# Mutating a minibinder against AlkB

A proline in a surface loop of the target offers a binder both a ring to lean on and a backbone carbonyl to hydrogen bond with. The target is the alpha-ketoglutarate-dependent dioxygenase AlkB from Gammaproteobacteria, and an 81-residue minibinder meets it with its first and third helices. None of these binders has been made or tested; their structures and binding effects are all predicted.

Target sequence: MESTRPTVTMLPLTSTNEAALFHWRNWLSDFTSDQILEIATQQIAWRKDSIKMFGKTIQIPRLQNWFSESGQSYTYSRLSLPGLEYPEWMNNLSQDVKKTTQNDFNGILVNYYRNGSDSMGWHADDENSLGSKPAVASVSLGAERNFQLRHKGTKDRVNIPLSHGSLLLMCPGIQEYWQHRIAKTKDFLKPRISLTFRKLVN

Starting binder: MIEEKIKKAQKTLEFHFDKLMEYAQENYKGGFNKKSIKKYKKEIEKEMKERIKKGEEVSSEFIMIKLQKMMNKLKKEYKKQ

This is the structural model for those sequences.
Amino acid sequence: MESTRPTVTMLPLTSTNEAALFHWRNWLSDFTSDQILEIATQQIAWRKDSIKMFGKTIQIPRLQNWFSESGQSYTYSRLSLPGLEYPEWMNNLSQDVKKTTQNDFNGILVNYYRNGSDSMGWHADDENSLGSKPAVASVSLGAERNFQLRHKGTKDRVNIPLSHGSLLLMCPGIQEYWQHRIAKTKDFLKPRISLTFRKLVN
Amino acid sequence: MIEEKIKKAQKTLEFHFDKLMEYAQENYKGGFNKKSIKKYKKEIEKEMKERIKKGEEVSSEFIMIKLQKMMNKLKKEYKKQ
């Protein structure tokens, strides 16, 4: 771990309330980041999933899978993903995320953006299984992508470049008041993997 | 054990508290009122211990939300100066 101090962005929730967004730019060394990127690319059983949107079946513009400590499934947009067991490298990474964030995350949604055409539309991580005020962390590997946040009410925008080996922590409240996305780009980009840590509640 | 749960909660509180105070030092000229900081932190600690002794969960989310509320109170006091 090279970075010991995150950048802090205070995101307004209401006119009187804010939540912190913590960003470690160089959380993993380049060496460790390269190792995890290679292992994750090769070992994860990347799924090509589809969802129903506006009465049409649309292929999700990225690959994904879901891992959980308990084997608990994760459901979003009417897609249910069975919980895969953490491989050893992922368990090690999870322990480091827990230490750095002081959060007891128990599940990881992995996303694989093959190139600039892959994307993630405006959304919040606000499924009922995450509880009322979830914290969410994300480790980024590979190509840098611009992580855009937009306030649901005011439409204020914040942009965070998520580079190779970075860690982001979205503190409680952010998912209720903000949406986020990874926009498509015509620029040539190499692949990006995100590992997004969540705490499922019973 | 109750004592282990209190130690874990205290560690989580200190970790996030310290990062928020570093942010405040950089962004609020003169800093927040030191007596208020101490008071609000003690109130959070007391609430955590009471909930743990009652067998209630004190999650990381709970602690971070309490710290968010503390920051809001400190910010309001700072603006009134």
């Amino acid at each position: 771990m090279e970075s010991t101090r995150p950048t802090v962005t205070m995101l307004p929730l209401t006119s009187t309330n804010e939540a912190a967004l913590f960003h470690w730019r160089n959380w993993l060394s380049d060496f460790t980041s390269d190792q995890i990127l290679e292992i994750a690319t090769q070992q994860i059983a990347w799924r090509k999933d589809s969802i129903k949107m506006f009465g049409k079946t649309i292929q999700i513009p990225r690959l994904q899978n879901w891992f959980s400590e308990s084997g608990q499934s994760y459901t979003y947009s009417r897609l249910s993903l069975p919980g895969l067991e953490y491989p050893e490298w992922m368990n090690n990474l999870s322990q480091d995320v827990k230490k750095t964030t002081q959060n007891d995350f128990n599940g990881i949604l992995v996303n694989y953006y093959r190139n600039g055409s892959d994307s993630m539309g405006w959304h919040a991580d606000d499924e009922n299984s995450l509880g009322s005020k979830p914290a969410v962390a994300s480790v980024s590997l590979g190509a840098e992508r611009n992580f855009q946040l937009r306030h649901k009410g005011t439409k204020d925008r914040v942009n965070i470049p998520l580079s190779h080996g970075s860690l982001l922590l979205m503190c409680p409240g952010i998912q209720e008041y903000w949406q986020h996305r990874i926009a498509k780009t015509k620029d040539f980009l190499k692949p990006r993997i995100s590992l997004t840590f969540r705490k499922l509640v019973n | 054990m109750i004592e282990e749960k209190i130690k874990k909660a205290q560690k989580t509180l200190e970790f996030h508290f310290d990062k928020l105070m570093e942010y405040a030092q950089e962004n609020y000229k003169g800093g927040f009122n030191k007596k208020s900081i101490k008071k609000y932190k003690k109130e959070i600690e007391k609430e955590m211990k009471e909930r743990i002794k009652k067998g209630e969960e004190v999650s990381s989310e709970f602690i971070m939300i309490k710290l968010q509320k503390m920051m809001n109170k400190l910010k309001k006091e700072y603006k009134k100066q």

All mutations are in the binder. Each variant is compared with the parent, meaning the best design so far.

## Ser60Leu

Q: Evaluate the effect of Ser60Leu on the binder's affinity for the target.

A: Predicted affinity decreases sharply. Binder Ser60, on helix 3, hydrogen bonds to the backbone of target Gln102 and rests against target Asn103. The variant cannot be placed reliably on the target. Leucine lacks the hydroxyl and is probably too bulky for so close an approach.

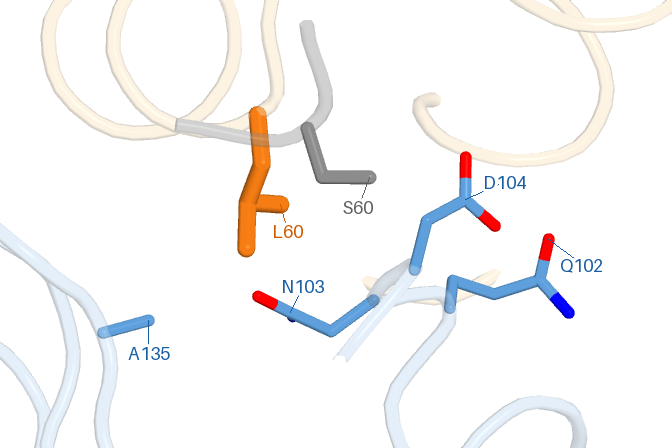
Ser60Leu, with the old side chain gray, the new one orange, and target Gln102, Asn103, Asp104 and Ala135 blue. Throughout, dashed lines are the polar contacts of just the one model drawn; the text goes by what most predictions agree on, which may be fewer bonds.

## Phe15Glu and Tyr23Val

Q: Phe15Glu with Tyr23Val: keep or toss, binding-wise?

A: Toss; predicted binding worsens greatly. On helix 1, binder Phe15 covers target Thr100, Thr101 and Gln102, while binder Tyr23 lies on target Val8 and Met10. No dependable complex emerges for the variant. Replacing these rings with a charge and a short branch plausibly removes needed nonpolar surface, but the two effects cannot be separated.

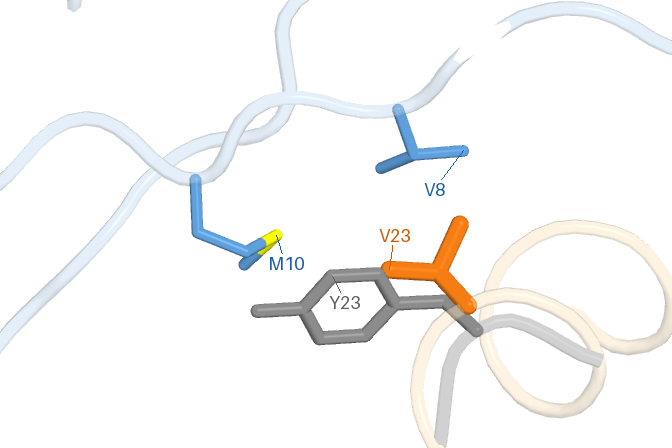
Tyr23Val beside target Val8 and Met10, with the variant laid onto the parent's pose.

## Thr12Ser

Q: Assume Thr12Ser is introduced. Is binding predicted to drop?

A: Yes, it is predicted to drop steeply. Binder Thr12 sits against target Gln102, which serine, a methyl group smaller, only grazes. Elsewhere, binder Gln68 loses its hydrogen bond to the backbone of target Pro172 and binder Asn72 its packing against target Asn17, though binder Met64 gains contact with target Cys171. The methyl may help seat the whole binder.

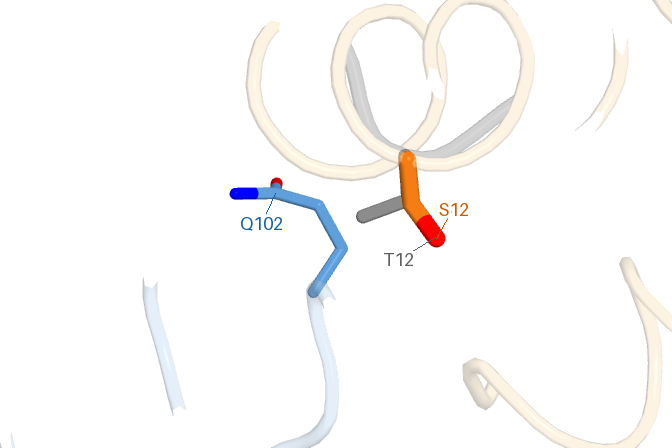
Thr12Ser next to target Gln102.

## Leu20Ile

Q: Evaluate the effect of Leu20Ile on affinity.

A: Computed affinity decreases. Binder Leu20 brushes target Ala20 and Phe22, whereas isoleucine makes no lasting contact. Such light contacts explain little; branching nearer the backbone may also disturb the binder's own packing.

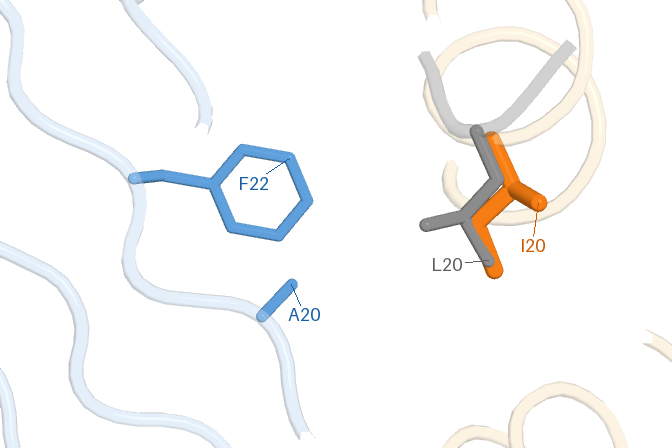
Leu20Ile near target Ala20 and Phe22.

## Lys19Tyr

Q: Lys19Tyr: keep or toss?

A: Either; predicted binding is about the same, so the parent stands. Both lysine and tyrosine lie against target Pro6 and Phe22, and the variant adds a contact between binder Met64 and target Cys171. Lysine's hydrocarbon stem apparently serves as well as a ring here.

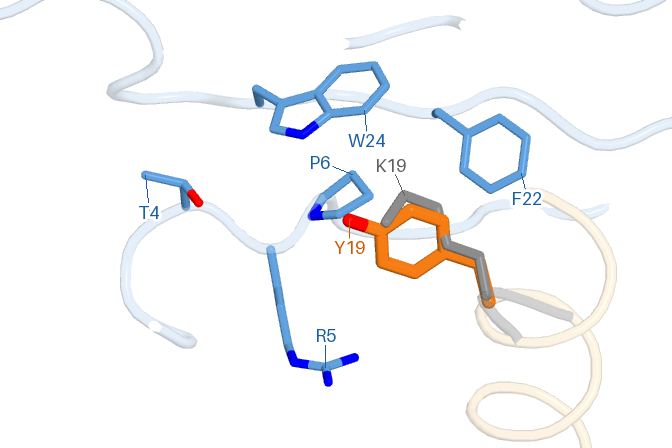
Lys19Tyr with target Arg5, Pro6, Phe22 and Trp24.

## Glu22Asp and Asn72Ser

Q: Assume Glu22Asp and Asn72Ser are introduced together. Is binding predicted to drop?

A: No, it is predicted to rise substantially, and this variant becomes the parent. Binder Asp22 keeps the salt bridge that glutamate makes with target Arg5. Binder Asn72 touches and hydrogen bonds to target Asn17, while serine bonds instead to the backbone of target Thr16. Binder Gln68 also gains a hydrogen bond to the backbone of target Ala20. The shorter side chains may let the helices settle better, though neither mutation can be credited alone.

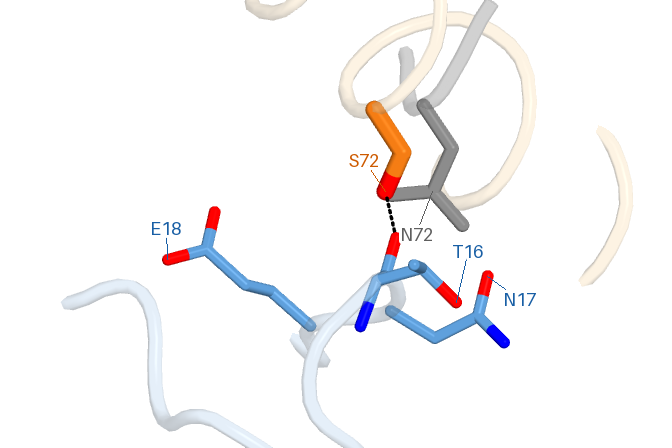
Asn72Ser beside target Thr16, Asn17 and Glu18.

## Leu20Pro and Glu61Leu

Q: Evaluate the combined effect of Leu20Pro and Glu61Leu on affinity.

A: Predicted affinity decreases greatly. In the parent, binder Leu20 rests on target Phe22, and binder Glu61 touches target Pro172 and forms a salt bridge with target Lys199. The variant has no trustworthy placement. Proline lacks the backbone NH that a helix needs and may distort helix 1, while leucine removes a charge; either or both could be responsible.

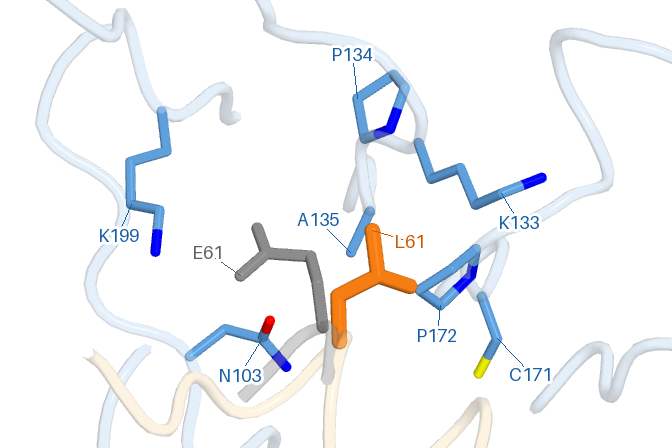
Glu61Leu near target Asn103, Ala135, Pro172 and Lys199, with the variant laid onto the parent's pose.

## His16Tyr

Q: His16Tyr: keep or toss, binding-wise?

A: Keep; predicted binding improves, making this the new parent. Binder His16 hydrogen bonds to the backbone of target Thr101. Tyrosine preserves that bond and also nestles against target Phe22, Thr101, Gln102 and Leu169. Meanwhile, binder Glu61 gains a hydrogen bond to target Asn103 and contact with target Ala135. The larger ring seems to fill a partly hydrophobic patch without sacrificing the polar anchor.

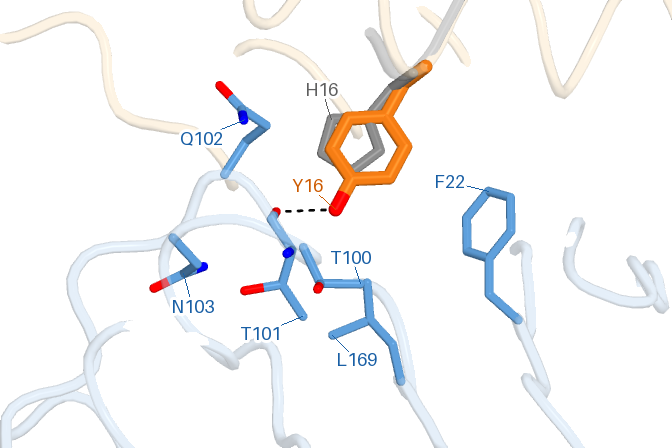
His16Tyr among target Phe22, Thr101, Gln102 and Leu169.

## Glu61Gln

Q: Suppose Glu61Gln is introduced. Is binding predicted to drop?

A: No, it is predicted to stay roughly level, and the parent is retained. Glutamine still touches target Pro172 but gives up the salt bridge to target Lys199, the hydrogen bond to target Asn103 and the contact with target Ala135. Those interactions may do little more than repay the cost of taking a charged group out of water.

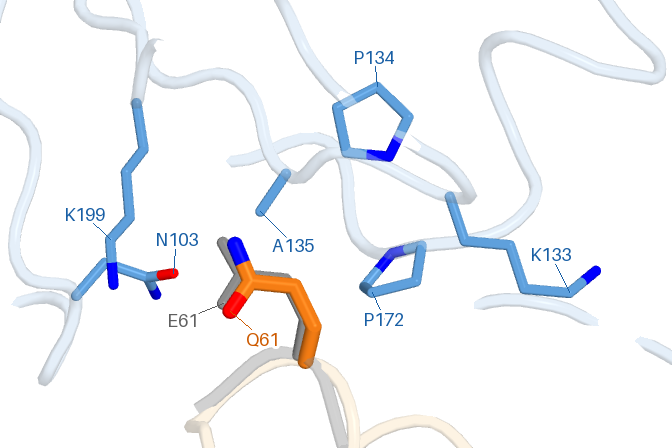
Glu61Gln with target Asn103, Ala135, Pro172 and Lys199.

## Gln68Leu

Q: Evaluate the effect of Gln68Leu on affinity for the target.

A: Modelled affinity decreases. Binder Gln68 lies on target Ala19 and hydrogen bonds to the backbones of target Ala20 and Pro172. Leucine retains only the packing. Contacts also lapse between binder Tyr16 and target Gln102, and between binder Met64 and target Phe22. Glutamine's amide, both donor and acceptor, probably satisfies backbone groups that leucine cannot.

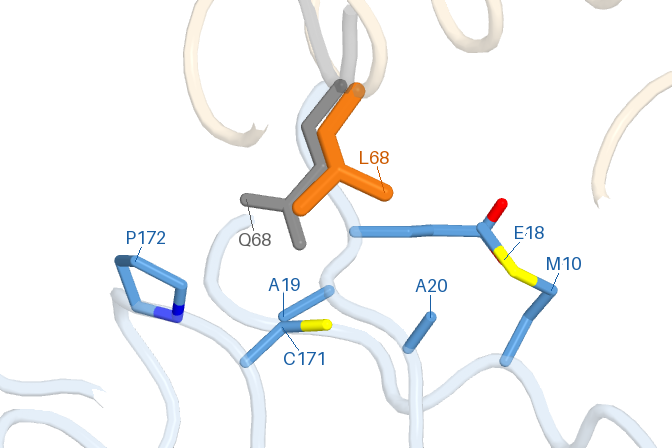
Gln68Leu beside target Ala19, Ala20 and Pro172.

## Tyr16Trp and Ile65Ala

Q: Tyr16Trp with Ile65Ala: keep or toss?

A: Toss; computed binding worsens. Tryptophan keeps the tyrosine's contacts and adds target Trp24, but alanine loses the isoleucine's hold on target Lys133 and Pro172. Binder Glu57 gains a salt bridge to target Lys199, and binder Ser72 a hydrogen bond to the backbone of target Glu18. However, binder Thr12 stops packing against target Gln102, and binder Glu61 parts from target Asn103 and Ala135. The bigger ring may displace its neighbors, the alanine may leave a gap, or both.

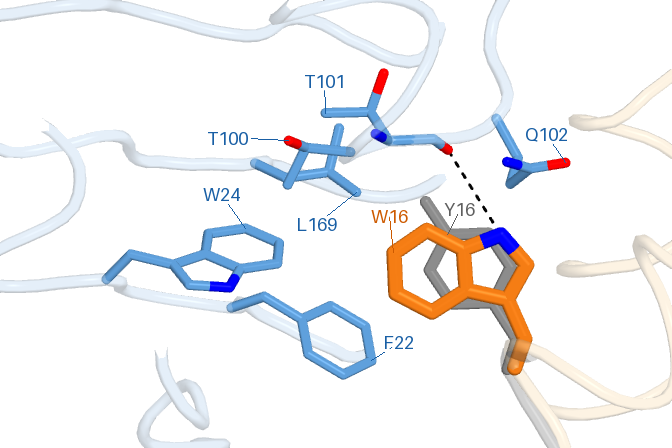
Tyr16Trp among target Phe22, Trp24, Thr101, Gln102 and Leu169.

## Phe15Val and Glu61Leu

Q: Assume Phe15Val and Glu61Leu are introduced. Is binding predicted to drop?

A: Yes, it is predicted to drop a long way. Binder Phe15 covers target Thr100 and Gln102, whereas valine has no stable contact. Binder Leu61 still touches target Ala135 and Pro172 but lacks glutamate's polar bonds, and binder Met64 leaves target Phe22. Since Glu61Gln sheds the same bonds harmlessly, the missing ring is a reasonable suspect, although leucine may carry its own cost.

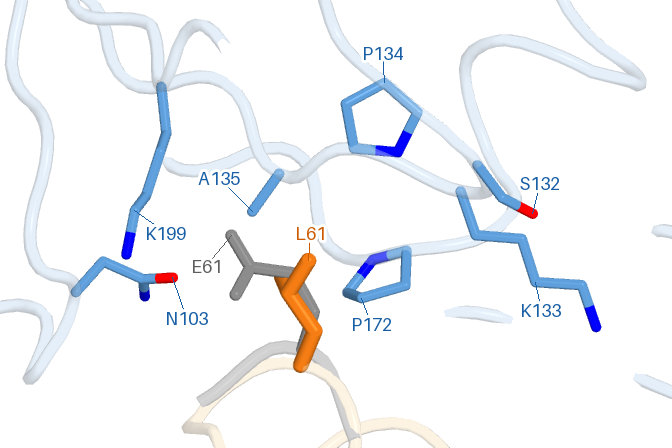
Glu61Leu with target Asn103, Ala135, Pro172 and Lys199.

## Phe15Tyr

Q: Evaluate the effect of Phe15Tyr on affinity.

A: There is no discernible effect on predicted affinity, so the parent stays. Tyrosine keeps the ring against target Thr100 and Gln102 and adds a hydrogen bond to that threonine's backbone, while binder Ser60 loses its packing with target Asn103. The new bond may merely replace one to water.

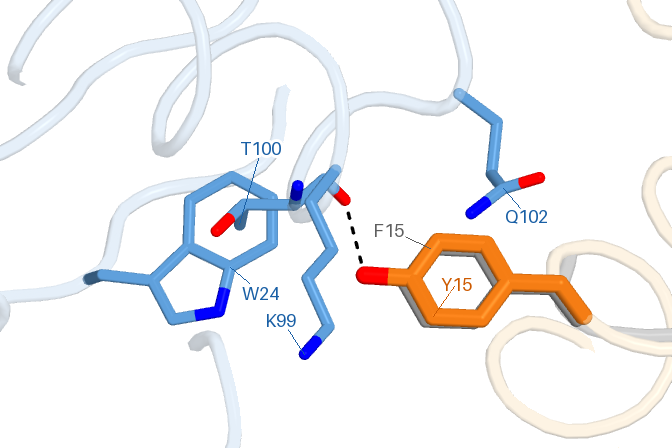
Phe15Tyr near target Trp24, Lys99, Thr100 and Gln102.

## Gln68Trp

Q: Gln68Trp: keep or toss, binding-wise?

A: Toss; predicted binding worsens severely. Tryptophan spreads over target Glu18, Ala19, Ala20 and Cys171 and still bonds to the backbone of target Pro172, but no longer to that of target Ala20. Binder Tyr16 trades packing against target Gln102 for a hydrogen bond to target Asn103, and binder Glu61 loses target Asn103 and Ala135. As with leucine, a backbone bond is missing, and the added bulk probably shifts the interface too.

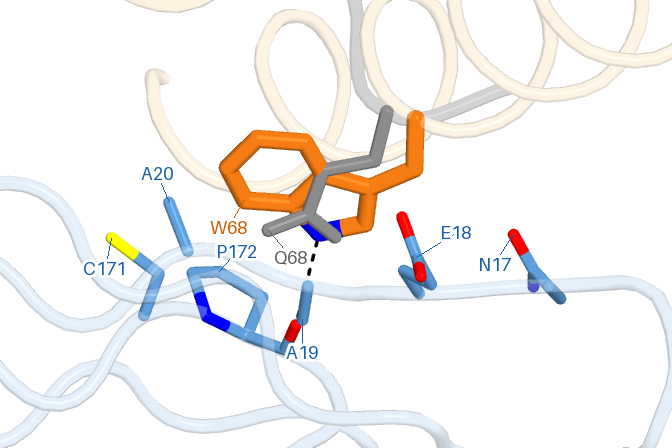
Gln68Trp among target Glu18, Ala19, Ala20, Cys171 and Pro172.

## Ile65Val

Q: Assume Ile65Val is introduced. Is binding predicted to drop?

A: No, it is predicted to stay about level, leaving the parent in place. Binder Ile65 reaches target Lys133 and Pro172, while valine reaches only the proline. The lysine contact therefore looks dispensable.

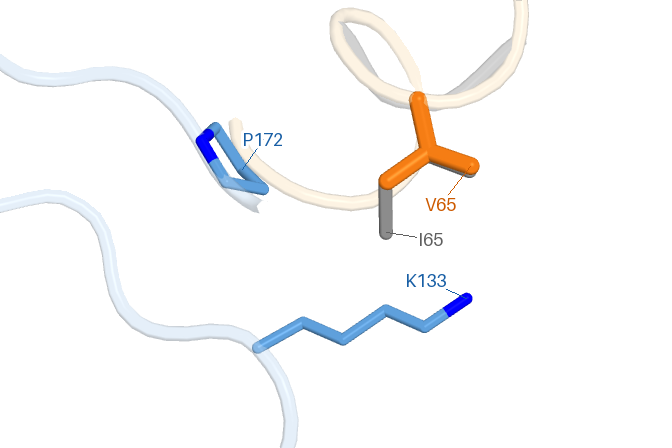
Ile65Val beside target Lys133 and Pro172.

## The best design and what the target wants

The best design carries Glu22Asp, Asn72Ser and His16Tyr. Its interface is modelled with confidence, and it is predicted to bind far better than the starting binder.

Final binder: MIEEKIKKAQKTLEFYFDKLMDYAQENYKGGFNKKSIKKYKKEIEKEMKERIKKGEEVSSEFIMIKLQKMMSKLKKEYKKQ

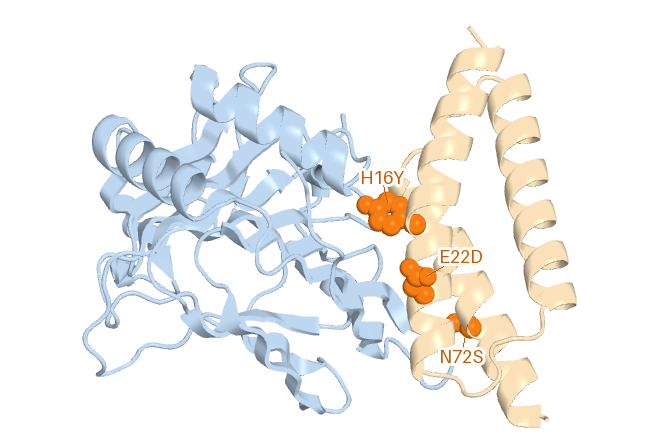
The final complex, with the target pale blue, the binder pale orange, and binder Tyr16, Asp22 and Ser72 as orange spheres.

On binder helix 1, the predictions favor threonine at position 12 against target Gln102, and phenylalanine or tyrosine at 15 over target Thr100. At 16 they favor tyrosine, which reaches target Phe22 and Leu169 while bonding to the backbone of target Thr101. Binder position 19 accepts lysine or tyrosine. The best design also keeps binder Tyr23 on target Val8 and Met10, acidic side chains facing target Arg5, and lysines facing target Asp104 and Glu18, though no variant isolates their value.

On binder helix 3, the predictions favor polar side chains sized to meet the target's backbone: serine at 60, glutamine at 68 and, at least alongside binder Asp22, serine at 72. Around target Pro172, beside binder Met64, they allow glutamate or glutamine at binder position 61 and isoleucine or valine at 65.

The predictions advise against giving the binder leucine at 60, serine at 12, isoleucine at 20, or leucine or tryptophan at 68. Less directly, paired mutations warn against losing the ring at 15 or putting proline in helix 1. Extra bulk is favored here only where it preserves the existing hydrogen bonds to the target's backbone, and even then a gain is not assured.